# Substitutions in a minibinder against an integron-associated effector binding protein

The starting design was a 63-residue, three-helix minibinder modelled against an integron-associated effector binding protein domain-containing protein from Actinomycetes. All structures and binding effects here came from computation, not experiment.

Target sequence: MKVTERAALTVTGIEVVAGFGDLRTAVPAAWTMLFSRCSELPAPQDGVFVEMSTELGKGRYREVVGVAVEGNAYTPQGMRTVRFPAGRFLHHRHEGQVKDITLGFEAMYAWAAETGLRLGPRKVDVGYRLDSLDGPHDLFIDIVE

Starting binder: NPFSKEEREKIKKMILAFIMKAIGKYALPDEEKLREIMPLNMTKEEIDELFREVREKLKEEAQ

The binder's first helix laid M14, F18 and A22 across a hydrophobic surface formed by target P28, W31, F35, Y128 and L130. Binder K21 made a salt bridge with target E51, and Y26 rested against target F20, L23, R24 and V27. The following loop hydrogen-bonded through its backbone to target R24 and T25, and the second helix followed the target helix from T25 to S36.

Each variant was built on the incumbent, the best design so far, and compared with it. Only improvements were carried forward.

## Y26F and E61G

With both substitutions made, the binder was predicted to bind far worse. Y26F removed the hydroxyl from the ring beside target F20 and L23, while E61G removed a third-helix side chain that had touched target K99. No reliable pose emerged, and the two effects could not be separated.

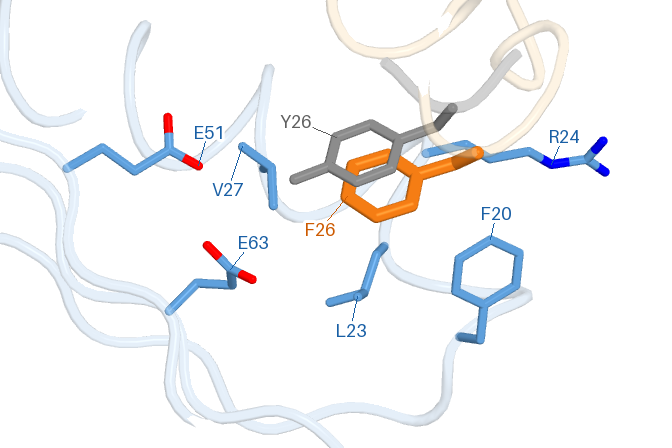
Y26F beside target F20, L23, R24 and V27, with the old side chain gray, the new one orange and target residues blue. These views use one predicted model apiece and draw its polar contacts as dashes; the text follows the consensus of the predictions, so the two can differ.

## K10R and F18Y

Against the incumbent, the computed outcome for this pair was a loss. K10 had only grazed target L130, whereas F18 had packed against W31, F35 and Y128. A hydroxyl may have been costly to bury among those rings, but the pose was uncertain and K10R may have contributed.

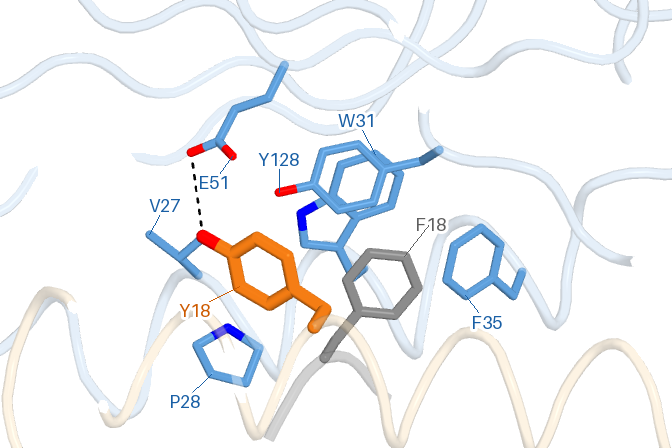
F18Y among target W31, F35 and Y128.

## A27F

When A27F was introduced, predicted binding weakened. This loop alanine had just brushed target R24. A large ring may have been hard to accommodate there, though the model was too uncertain to show it.

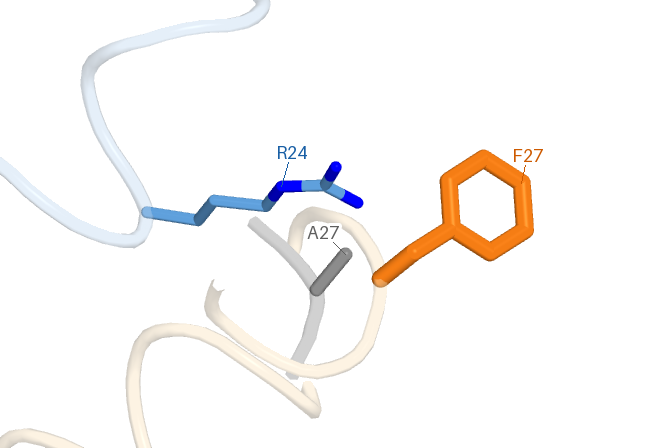
A27F next to target R24.

## D30L

The D30L substitution severely compromised predicted affinity. D30 had made a backbone hydrogen bond to target T25, which leucine could in principle also make, so that contact alone did not explain the loss. Aspartate often caps the start of a helix and may have organized this loop. The variant had no dependable pose.

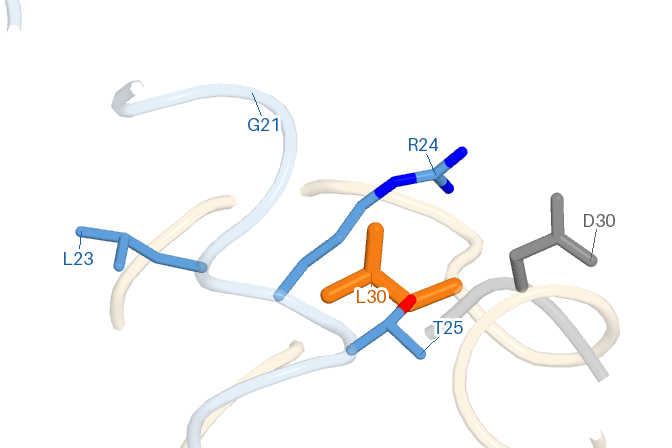
D30L laid onto the incumbent's pose, near target R24 and T25.

## Y26I

With Y26I installed, the design was modelled as a much inferior binder, with no settled placement. A short, branched side chain probably could not cover target F20, L23, R24 and V27 as the tyrosine had.

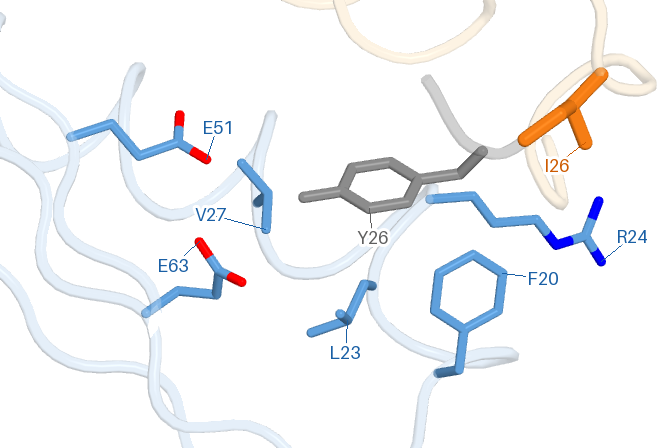
Y26I laid onto the incumbent's pose, near target F20, L23, R24 and V27.

## Y26M

The Y26M variant was predicted to bind worse and also lacked a trustworthy pose. The penalty was smaller than with isoleucine, perhaps because flexible methionine could reach more of the same target patch.

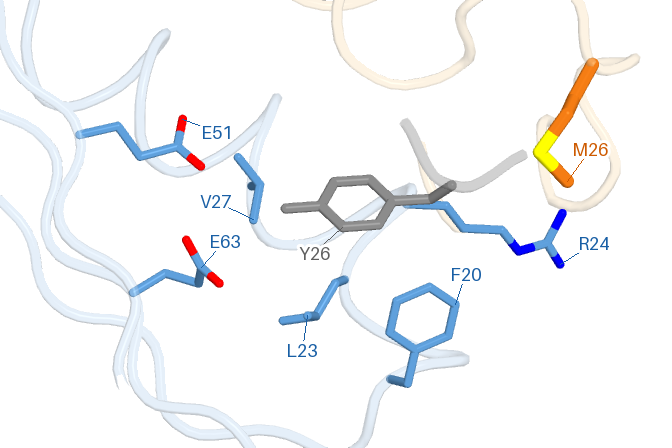
Y26M superimposed on the incumbent's pose, beside target F20, L23, R24 and V27.

## P29I

Once P29I was made, the binder was expected to bind worse. P29 had leaned on target R24, between the loop's hydrogen-bonding residues. Proline's rigidity plausibly held those neighbours in place, although the isoleucine could not be located reliably.

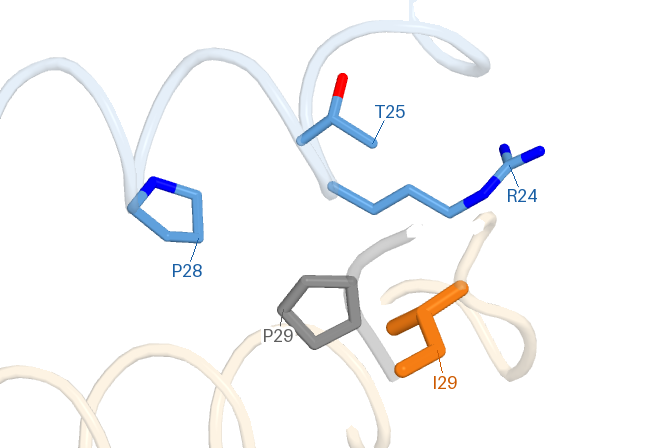
P29I near target R24, T25 and P28.

## M14T

For M14T, the predicted result was a loss relative to the incumbent. M14 had reached from the first helix to target F35 and L130. Threonine is shorter, more polar and less suited to helices, and the uncertain model left open which mattered.

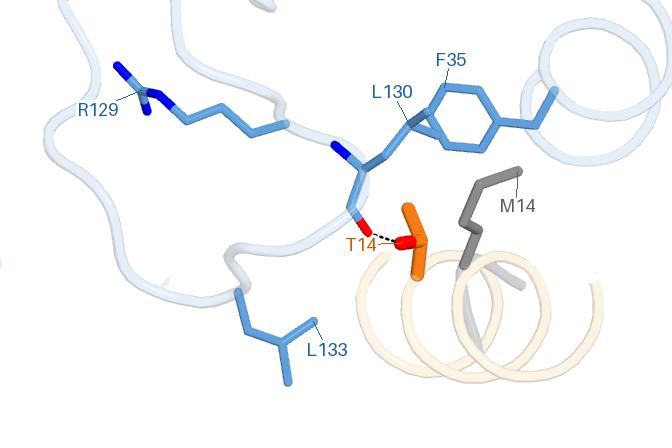
M14T near target F35, R129, L130 and L133.

## Y26L

Introducing Y26L weakened computed binding and left the pose unresolved. Leucine is hydrophobic and favors helices, so those properties seemed insufficient against target F20, L23, R24 and V27. Every variant that replaced this tyrosine did worse, suggesting a need for its particular shape and possibly its hydroxyl.

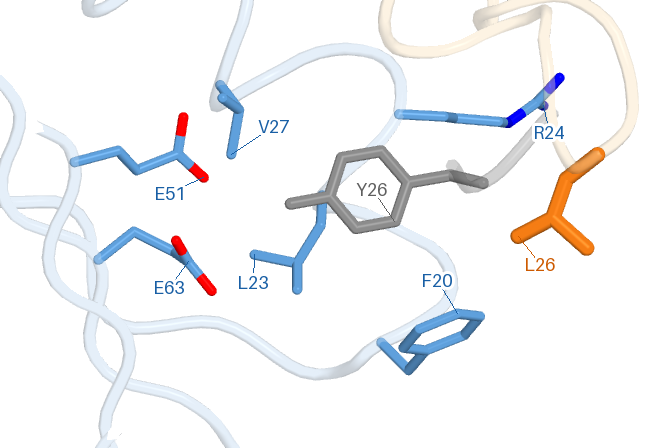
Y26L laid onto the incumbent's pose, among target F20, L23, R24 and V27.

## F18W and E61H

Together, these substitutions reduced predicted affinity. Tryptophan may have been too bulky where F18 had met target W31, F35 and Y128, while histidine removed a negative charge beside target K99. The pose was unreliable, and either change could have been responsible.

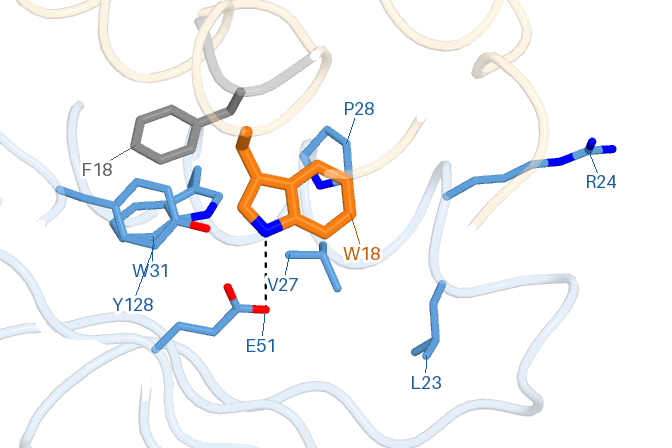
F18W near target P28, W31, E51 and Y128.

## F18I and A27G

This variant was predicted to bind far better and replaced the starting design as incumbent. I18 kept target W31 and Y128 but gave up F35, while G27, like alanine, only skimmed R24. Elsewhere, binder K10 gained packing on target L130 and a salt bridge with D131, and binder F3 reached target C38. Binder K21 stopped packing against target Y128, and E61 left target K99.

The smaller side chain may have let the first helix seat better, or glycine may have relaxed the turn after it. Neither substitution was tested alone, so the credit belonged to the pair.

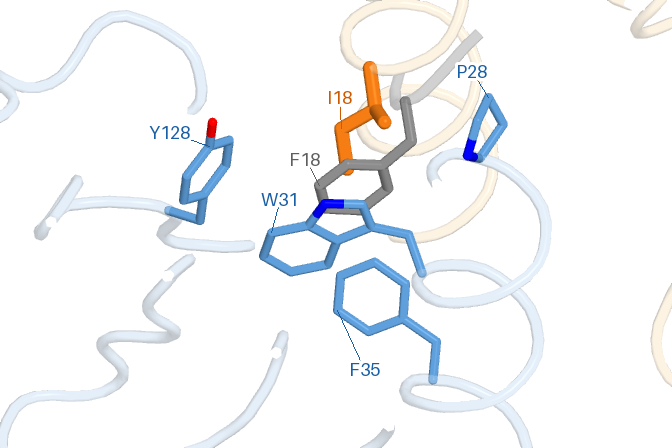
F18I among target P28, W31, F35 and Y128.

## K21L

With K21L made, the binder was expected to bind far worse. Leucine packed against target V98, I101 and Y128, but lost lysine's salt bridge to E51, hydrogen bond to Y128 and contact with K99. Binder K10 and F3 also lost their recently gained contacts.

Binder K25 and Y26 picked up polar interactions with target E51, without rescuing the design. The site therefore seemed to need lysine's charged tip as well as its hydrocarbon stem.

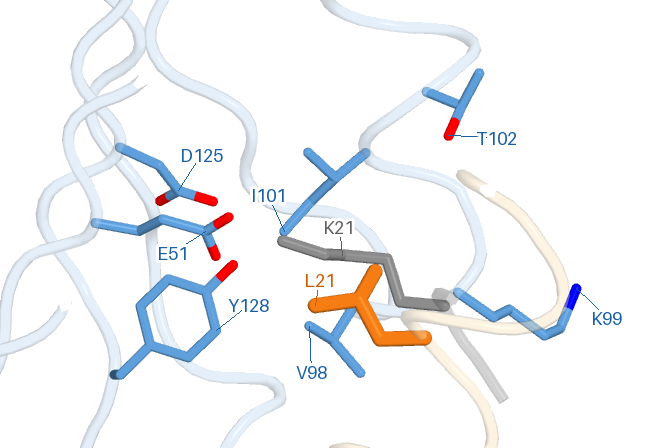
K21L near target E51, V98, K99, I101 and Y128.

## N41Y

The computed outcome for N41Y was a gain, making it the incumbent. On the second helix, asparagine had hardly reached target S36. Tyrosine packed against T32, F35 and S36 and hydrogen-bonded to the T32 backbone.

Binder I37 gained contact with target T32 as M38 and P39 lost it, and D30 added packing on target T25. Covering an underused surface probably outweighed the losses.

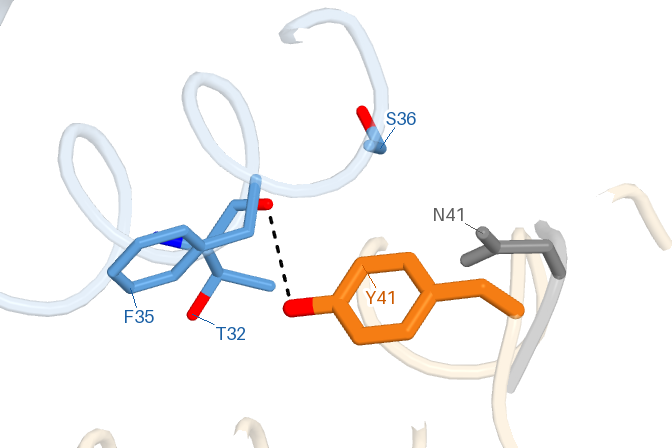
N41Y beside target T32, F35 and S36.

## F3M

When F3M was introduced, predicted binding stayed about the same, so F3 remained. Phenylalanine had touched target C38, whereas methionine merely grazed F35 and S36. This contact from the binder's N-terminal loop apparently contributed little.

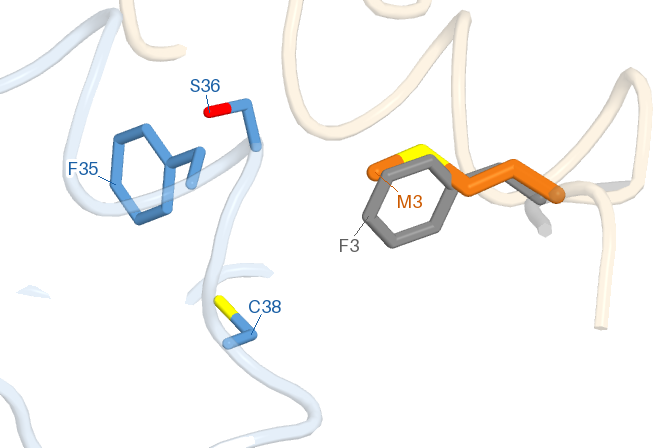
F3M near target F35, S36 and C38.

## Y41V

The Y41V substitution boosted predicted affinity and was carried forward. Valine retained target F35 and S36 but gave up both packing and hydrogen bonding at T32. Binder I18 and I19 gained contact with target P28, and L34 with T25, while F3 left target C38 and I37 left A29.

Both tyrosine and valine reached F35, which asparagine had not. The compact valine may have supplied that packing while letting the rest of the binder settle closer.

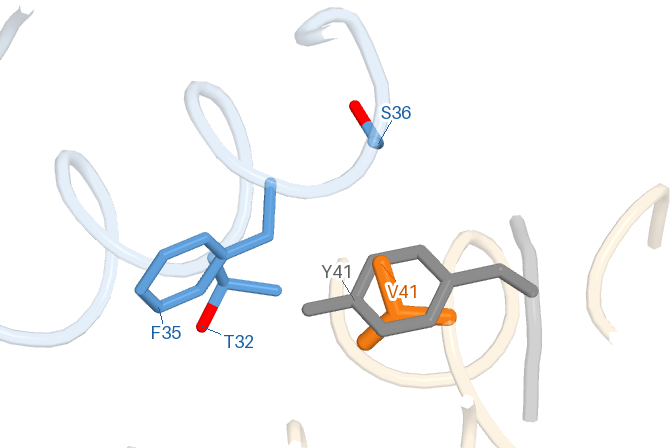
Y41V beside target T32, F35 and S36.

## K10M

With K10M installed, the design was modelled as an equivalent binder, and K10 stayed. In this incumbent, lysine packed on target L130 without its earlier salt bridge. Methionine touched both L130 and D131, suggesting that the charge was dispensable.

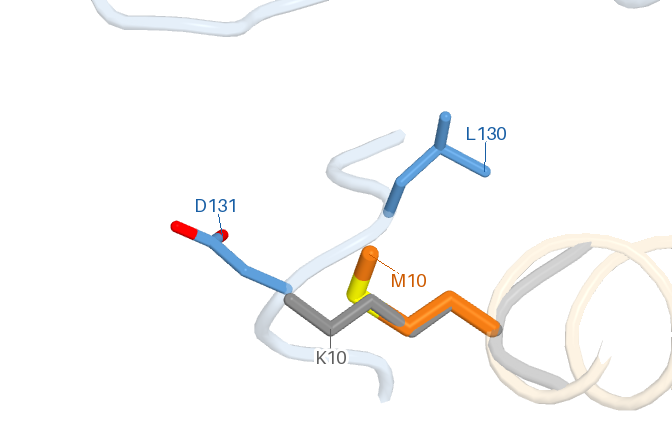
K10M next to target L130 and D131.

## L28M

The L28M variant was predicted to bind about as well and was not kept. The backbone hydrogen bond to target R24 gave way to a marginal contact. The contacts did not explain why that carried no clear cost.

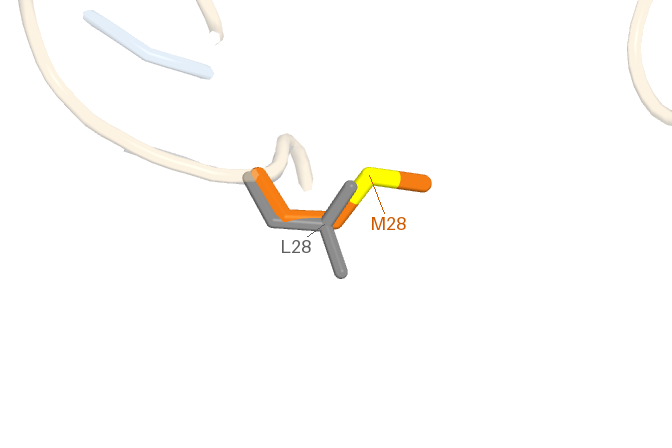
L28M, with no target residue close enough to be drawn.

## L34M and I37V

With both substitutions made, the binder was expected to bind equally well, and the incumbent stood. M34 kept leucine's contacts with target T25, P28 and A29, while V37 kept T32 and traded M33 for A29. This face of the second helix seemed tolerant of modest hydrophobic swaps, at least in combination.

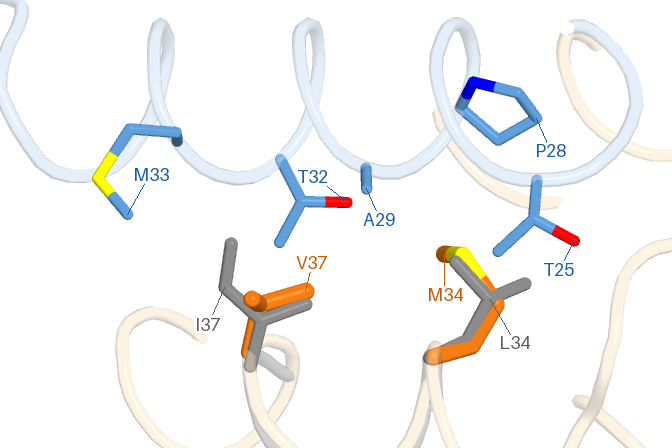
L34M and I37V along target T25, P28, A29, T32 and M33.

## The best design and what the target favored

The best design carried F18I, A27G and N41V, and was predicted to bind far better than the start, with a confidently modelled interface.

Final binder: NPFSKEEREKIKKMILAIIMKAIGKYGLPDEEKLREIMPLVMTKEEIDELFREVREKLKEEAQ

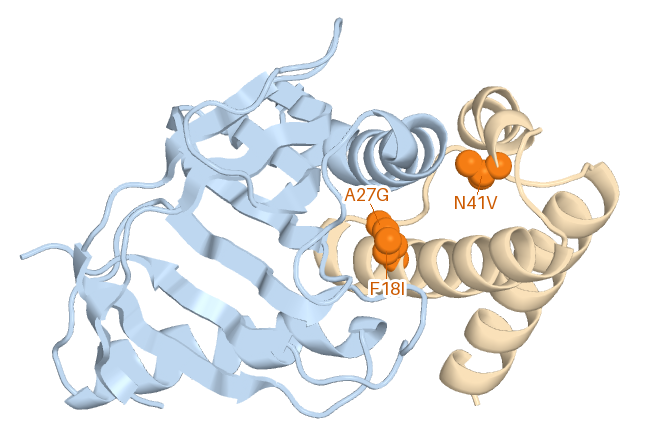
The final complex, with the target pale blue, the binder pale orange and side chains that differ from the start as orange spheres.

On the binder's first helix, the predictions favored a long hydrophobic M14 against target F35 and L130, lysine at 21 for target E51 and Y128, and tyrosine at 26 over target F20, L23 and R24. They also favored an aliphatic I18 against target P28 and W31, paired with glycine at 27. The loop did best with P29 and D30 beside target R24 and T25, and the second helix with a compact hydrophobic residue at 41 against target F35 and S36.

Binder positions 3, 10, 28, 34 and 37 tolerated the hydrophobic replacements tried. The predictions argued against removing the charge at 21, shortening M14 to threonine, replacing Y26, or putting bulky hydrophobic residues at 27, 29 or 30. Larger aromatics at 18 also looked unfavorable, though they were tried only alongside other substitutions.